# Designing a nanobody against a HemY homolog

The surface this nanobody covers is built from helices. It offers aromatic side chains, a cluster of acidic and basic residues, and a leucine-rich stretch. The target is a homolog of the E. coli HemY protein from Enterobacteriaceae, possibly a single domain of it.

Target sequence: MGDRPLLWSTLGQSLMKHGEWQEATLAFRAALKQRPDAYDYAWLADALDRLHQPEEAATMRRDGLMLTLQNNNPPQ

Starting nanobody: QVQLVESGGGLVQVGGSLRLSCVVSGSISDNNFVGWYRQAPGKRREMVADINAFGDAYYAGSVKGRFTISRDNAKKTSYLQMNNVKPEDTGVYYCRLLISNSYWGQGTQVTVSS

Every structure here is a model of the complex, and every outcome is a prediction from such models rather than a measurement. Residues are numbered sequentially along each chain, not by an antibody scheme. Each mutant changes the binder and is compared with the working design, the best one so far, beginning with the starting nanobody.

## The CDR3 and CDR2 loops

Do Ser100→Glu and Asn101→Asp together bring about stronger binding than the working design has? No, predicted binding weakens greatly. These CDR3 residues originally just graze the target, Ser100 at Asp37 and Asn101 at Asn71, and the mutant has no reliable docked arrangement. Two new negative charges near the target's Asp37 may cause repulsion, though neither change can be blamed separately.

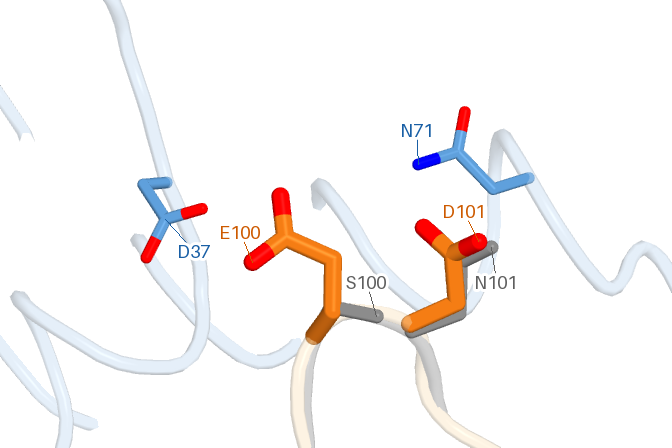
Ser100→Glu and Asn101→Asp, overlaid on the earlier pose near target Asp37 and Asn71, with old side chains gray, new ones orange and target residues blue. In every panel, a dashed line is a polar contact in that particular model; only those that persist from model to model count as bonds in the text.

Would Asn52→Thr disrupt binding? Yes, severely, according to the prediction. Asn52 in CDR2 rests against the target's Trp43 and hydrogen-bonds to its Asp46, whereas the threonine mutant cannot be placed with confidence. Threonine is also polar, but it is shorter and branches near the backbone, so it probably cannot make both contacts.

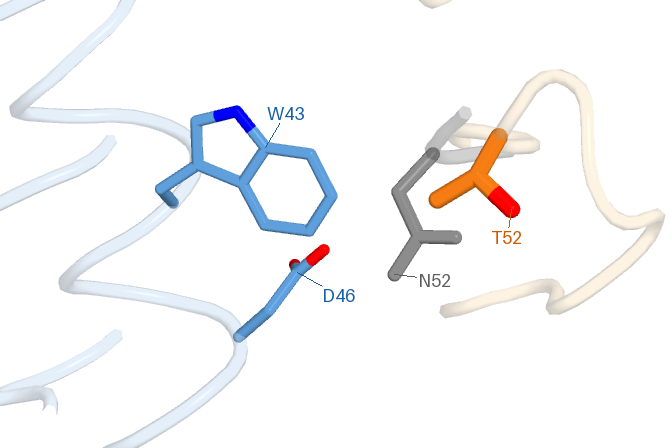
Asn52→Thr, overlaid on the earlier pose, with target Trp43 and Asp46.

Would the binder do better or worse after Tyr58→Asp? Far worse, the model suggests. This CDR2 tyrosine lies against the target's Asp46 and Asp49 and hydrogen-bonds to its Arg50. With aspartate, no dependable complex emerges, plausibly because a broad ring gives way to a short acid beside two other acids.

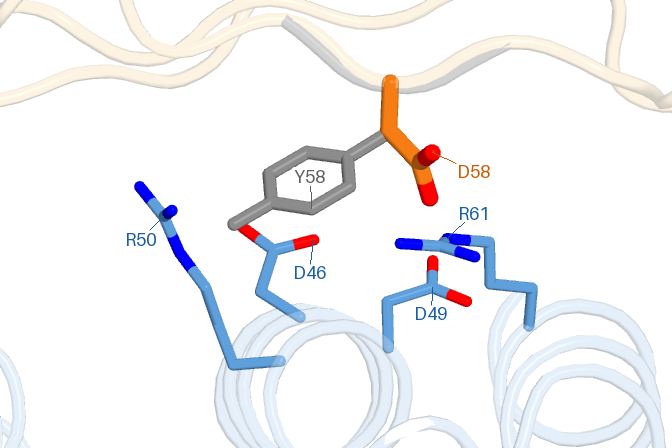
Tyr58→Asp, overlaid on the earlier pose, with target Asp46, Asp49, Arg50 and Arg61.

Do Ala53→Pro and Ser100→Gly together help, hurt or make no difference? They are predicted to help, and this mutant becomes the working design. Pro53 in CDR2 keeps alanine's contact with the target's Trp43, while Gly100 gives up serine's faint touch on target Asp37. The binder's Ser102 gains a hydrogen bond to target Thr68, its Trp104 settles against that same threonine, and its Arg45 reaches target Leu65. Binder Asn31 loses a hydrogen bond to target Gln13. Proline may stiffen CDR2 and glycine may let CDR3 relax, but the credit cannot be divided.

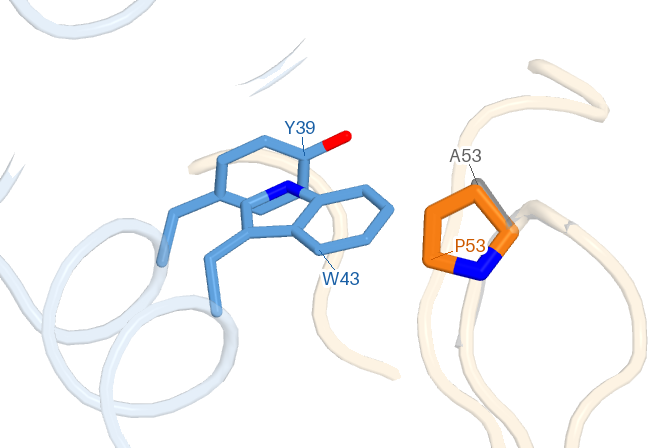
Ala53→Pro with target Tyr39 and Trp43.

## The face around the target's Trp43

Is Phe33→Tyr with Phe54→Gln good or bad for binding? Very bad, by prediction. Phe33 in CDR1 nestles against the target's Tyr39, Ala42 and Trp43, and Phe54 in CDR2 covers its Met16, Lys17 and Trp43. The mutant finds no convincing pose. Both changes add polarity around the same tryptophan, and this pair alone cannot show which matters more.

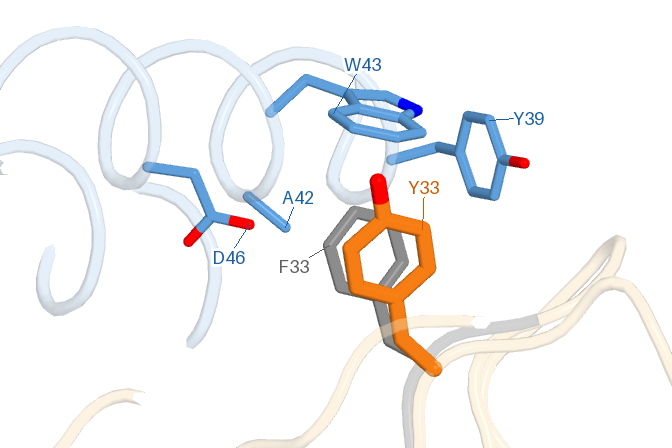
Phe33→Tyr, overlaid on the earlier pose, with target Tyr39, Ala42, Trp43 and Asp46.

Do Phe54→Ser and Ser102→Asn strengthen binding? No, the modelled binding is much weaker. Ser54 hardly reaches the target's Trp43 and leaves its Met16 and Lys17 behind. Asn102 still touches target Thr68 but lacks serine's hydrogen bond. The binder shifts, and its Trp104 comes away from that threonine. Losing the large nonpolar ring is a likely cause, although the two changes are not separated.

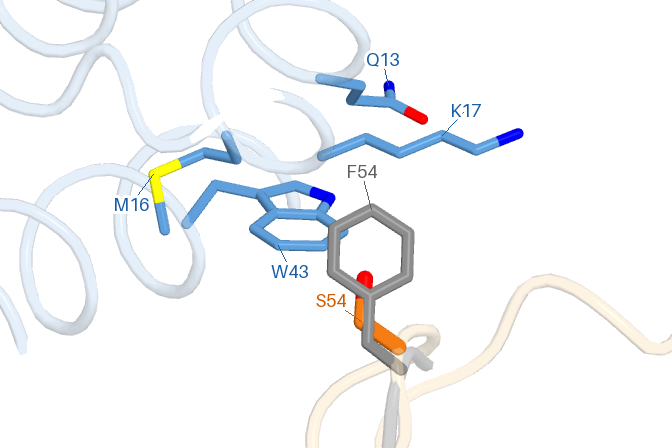
Phe54→Ser with target Gln13, Met16, Lys17 and Trp43.

Would Phe33→Tyr alone disrupt binding? No, predicted binding looks undisturbed, and the working design stays as it is. Tyrosine keeps the ring's contacts with the target's Tyr39, Ala42 and Trp43, adding hydrogen bonds to Asp46 and to the backbone of Ala42 and Trp43. The pose shifts, however, and contacts are traded: binder Asn31 regains its bond to target Gln13 but loses one to Tyr39, and binder Met47 leaves target Arg61. Gains and losses seem to cancel. This result also points to Phe54→Gln as the main liability in the earlier pair.

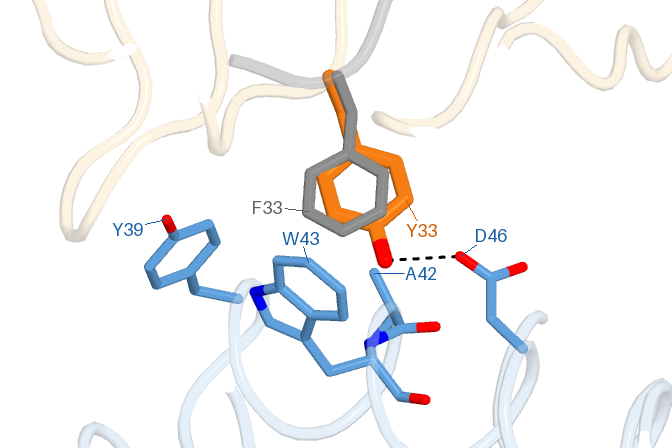
Phe33→Tyr with target Tyr39, Ala42, Trp43 and Asp46.

Would the binder do better or worse after Asn52→Thr and Tyr58→Asn? Much worse, in the model. The original residues both contact the target's Asp46, with Asn52 also meeting Trp43 and Tyr58 meeting Asp49 and Arg50. No trustworthy pose remains. Thr52 was already damaging by itself in the starting nanobody, so little can be learned here about Asn58.

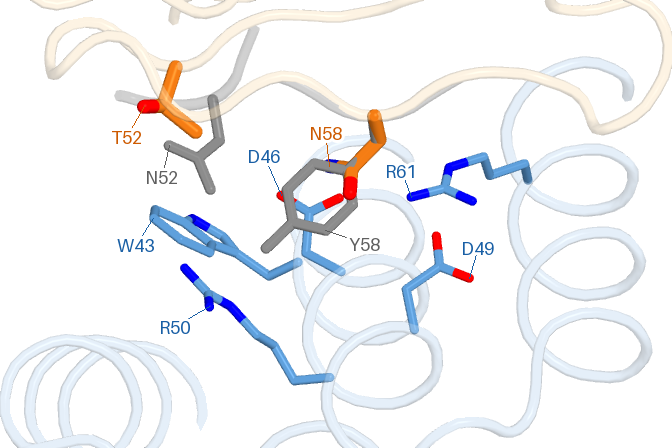
Asn52→Thr and Tyr58→Asn, overlaid on the earlier pose, with target Trp43, Asp46, Asp49, Arg50 and Arg61.

How would you rate Asn31→Thr with Asn52→His: helpful, harmful or neutral? Very harmful, as computed. Asn31 in CDR1 makes hydrogen bonds with the target's Tyr39, one involving backbone, while Asn52 bonds to its Asp46. The mutant's placement is uncertain. Both replacements can form hydrogen bonds, but their shapes may misplace the bonding atoms, and either could be responsible.

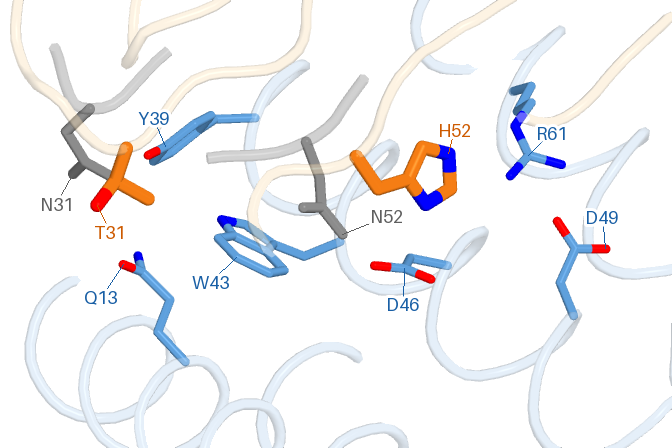
Asn31→Thr and Asn52→His with target Gln13, Tyr39, Trp43, Asp46, Asp49 and Arg61.

Is Phe54→Asp good or bad for binding? It is predicted to be very bad. The phenyl ring spans the target's Met16, Lys17 and Trp43, and without it the binder does not dock reliably. An acid might seem a natural partner for that lysine, but lysine also has a long hydrocarbon stem. Together with the glutamine and serine mutants, this suggests that the patch needs nonpolar cover.

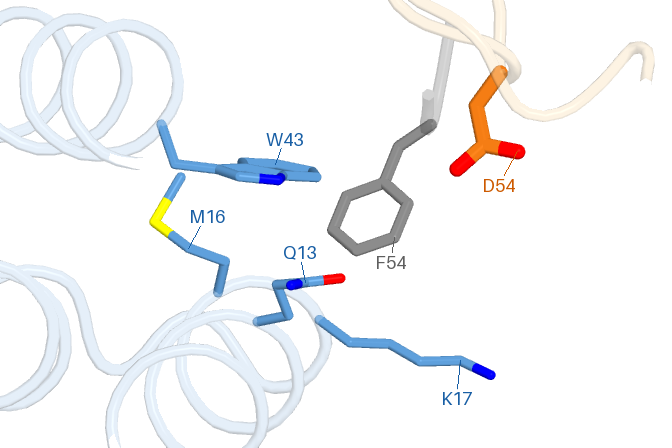
Phe54→Asp, overlaid on the earlier pose, with target Gln13, Met16, Lys17 and Trp43.

## The target's charged patch and Thr68

Does Tyr58→Asp give stronger binding now that Pro53 and Gly100 are present? No, predicted binding again falls sharply. Tyrosine's contacts with the target's Asp46, Asp49 and Arg50 give way to no credible pose. The altered loops apparently do not compensate for removing the ring and crowding negative charges together.

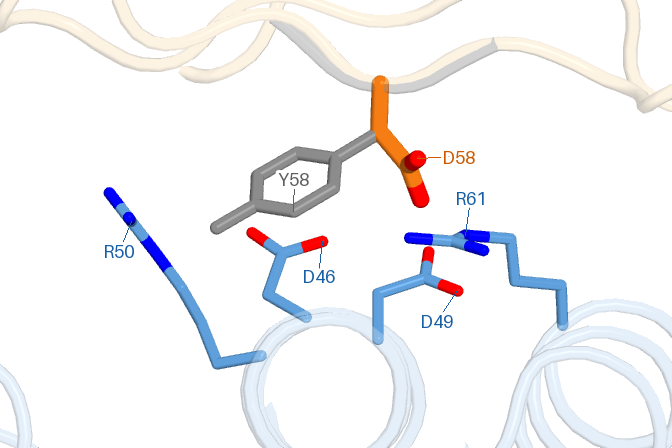
Tyr58→Asp, overlaid on the earlier pose, with target Asp46, Asp49, Arg50 and Arg61.

Would Asp56→Asn disrupt binding? No, it is expected to stay about the same, and the change is not carried forward. Asp56 in CDR2 forms a salt bridge with the target's Arg50, which neutral asparagine only brushes. Nearby contacts rearrange: binder Tyr58 trades target Asp46 for Arg61, binder Asn52 slips off target Trp43, and binder Ile99 gains target Tyr39. The salt bridge may be worth little, as is common when water competes for both charges.

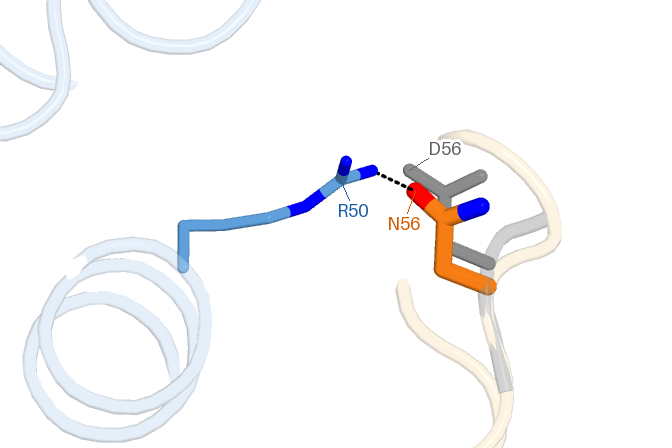
Asp56→Asn with target Arg50.

Would the binder do better or worse after Ser102→Ala? Better, the prediction says, and this mutant becomes the working design. Alanine in this CDR3 position still sits against the target's Thr68 but loses serine's hydrogen bond. The binder's framework Trp104 now bonds to that threonine's backbone. Meanwhile, binder Arg45 leaves target Leu65, and binder Arg44 comes near the like-charged target Arg62. A small nonpolar side chain may let this edge seat more snugly, outweighing those costs.

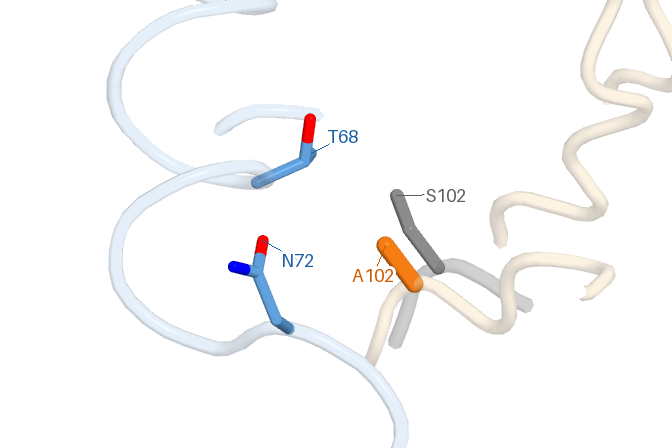
Ser102→Ala with target Thr68 and Asn72.

## The three CDR loops across the helices

Do Asn52→Phe and Ile99→Phe help, hurt or leave binding unchanged? They hurt badly in the model. Asn52 links the target's Trp43 and Asp46, while Ile99 in CDR3 only skims its Tyr39. The mutant has no well-defined pose. A phenyl ring at 52 cannot supply the hydrogen bond and may crowd the site, though Phe99 could contribute too.

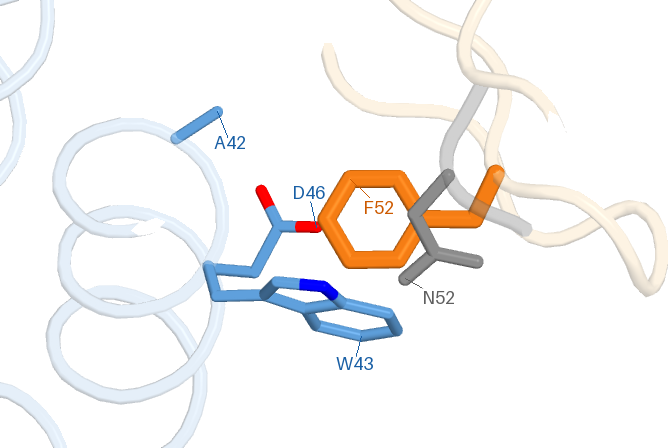
Asn52→Phe, overlaid on the earlier pose, with target Ala42, Trp43 and Asp46.

Is Tyr58→Leu with Tyr103→Lys good or bad for binding? Very bad, as predicted. In the working design, Tyr58 lies against the target's Asp46, Asp49 and Arg61 and hydrogen-bonds to its Arg50, whereas Tyr103 in CDR3 has no lasting target contact. The mutant cannot be docked with confidence. Leucine's lack of a ring and hydroxyl is the more obvious explanation, but Lys103 might also disturb its loop.

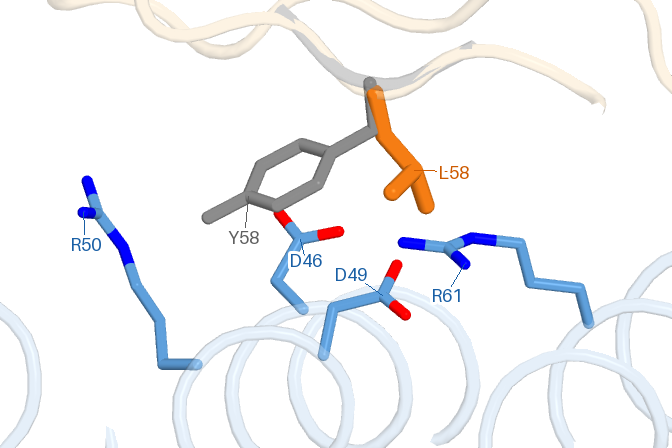
Tyr58→Leu, overlaid on the earlier pose, with target Asp46, Asp49, Arg50 and Arg61.

Does Tyr58→Met bring about stronger binding? No, predicted binding weakens, though less drastically than in the other mutants at this position. Methionine keeps contact with the target's Asp49 but loses Asp46, Arg61 and the hydrogen bond to Arg50. Its long, flexible chain seems to fill part of the space without matching tyrosine's breadth or polar tip.

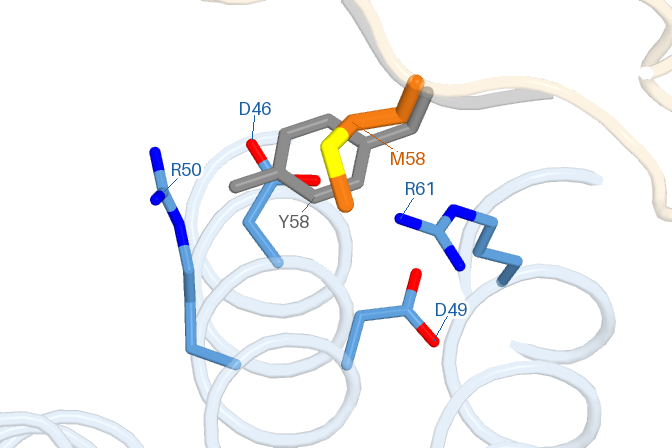
Tyr58→Met with target Asp46, Asp49, Arg50 and Arg61.

Would Asn52→Gln with Ile99→Leu disrupt binding? Yes, the predicted loss is large. Asn52 meets the target's Trp43 and Asp46 and Ile99 lightly touches its Tyr39, but the mutant yields no reliable complex. Glutamine keeps the amide and adds one carbon, which may be too much for a close fit. That reading agrees with every replacement at 52, although Leu99 is not tested alone.

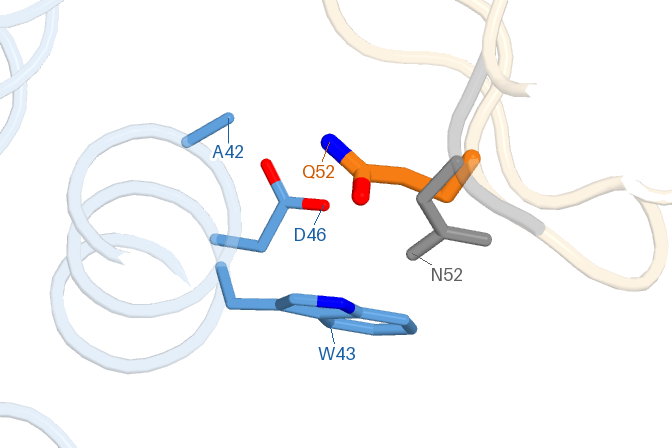
Asn52→Gln, overlaid on the earlier pose, with target Ala42, Trp43 and Asp46.

Would the binder do better or worse after Phe54→Glu and Arg96→Asp? Far worse, by prediction. Phe54 covers the target's Met16, Lys17 and Trp43, and Arg96 in CDR3 leans on its Thr68. With both made acidic, the pose is unresolved. Glutamate probably suits the nonpolar patch as poorly as aspartate does, and the separate effect of reversing the charge at 96 is unknown.

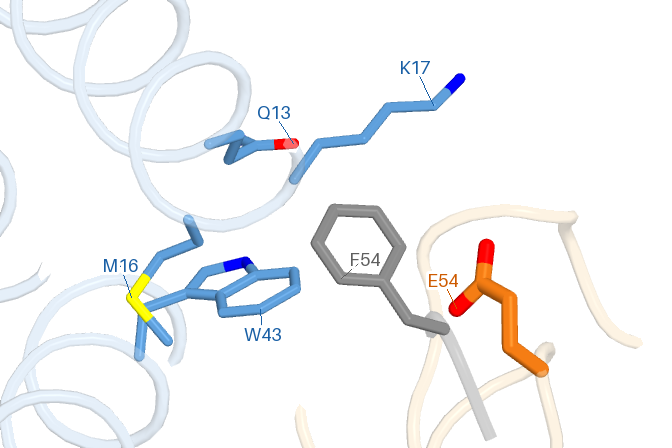
Phe54→Glu, overlaid on the earlier pose, with target Gln13, Met16, Lys17 and Trp43.

How would you rate Phe33→Leu: helpful, harmful or neutral? Very harmful, the model indicates. Phenylalanine fits against the target's Tyr39, Ala42 and Trp43, but the leucine mutant takes a different pose, with Leu33 against target Trp8, Glu23 and Leu26. Since tyrosine is tolerated here, the original site seems to need a flat aromatic ring, and being nonpolar is not enough.

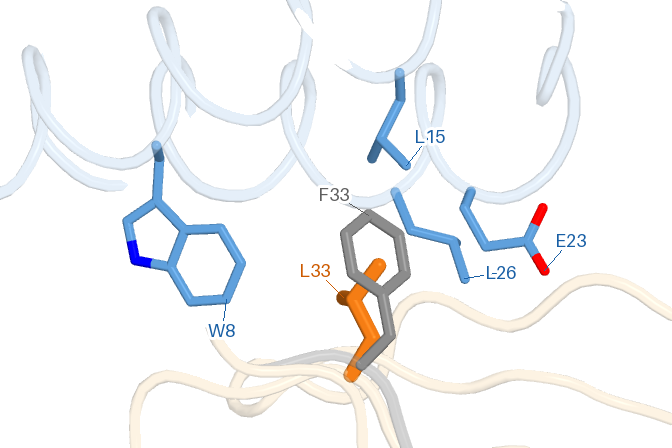
Phe33→Leu, with the old binder laid onto the new pose, beside target Trp8, Leu15, Glu23 and Leu26.

## What this surface wants from a binder

The best design overall carries Ala53→Pro, Ser100→Gly and Ser102→Ala. It is predicted to bind far better than the starting nanobody, and its interface is modelled with confidence.

Final nanobody: QVQLVESGGGLVQVGGSLRLSCVVSGSISDNNFVGWYRQAPGKRREMVADINPFGDAYYAGSVKGRFTISRDNAKKTSYLQMNNVKPEDTGVYYCRLLIGNAYWGQGTQVTVSS

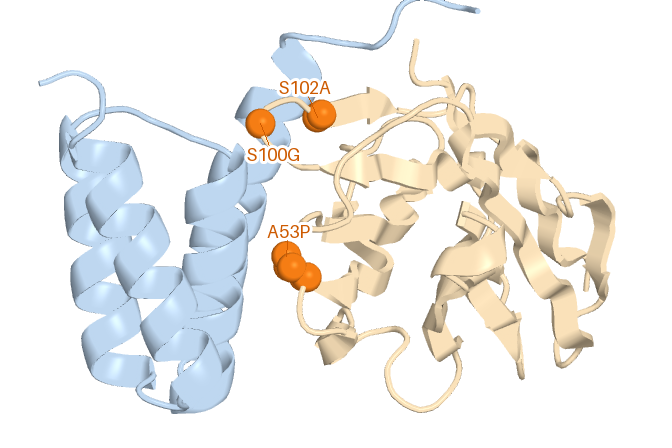
The whole final complex, with the target pale blue, the binder pale orange and the side chains that differ from the start as orange spheres.

The predictions favor a binder that surrounds the target's Trp43 with an aromatic ring at position 33, either phenylalanine or tyrosine, and a large nonpolar phenylalanine at 54. They favor asparagine at 52, sized to touch that tryptophan while bonding to target Asp46, and tyrosine at 58 to span the charged patch. The negative charge at binder position 56 appears dispensable.

At the edges, the predictions favor alanine at 102 against target Thr68, and proline at 53 paired with glycine at 100. The binder's framework Tyr37, Arg45 and Trp104 cover the target's Leu65 and Leu69, and its Asn31 and Leu98 meet target Tyr39, though none of these is tested individually.

The changes to avoid, on these predictions, are polar or acidic residues at 54, leucine at 33, the acidic pair at 100 and 101, and replacements for Asn52 or Tyr58. An extra hydrogen bond or salt bridge is no guarantee of better predicted binding here, and preserving the close fit of these central side chains seems to matter more.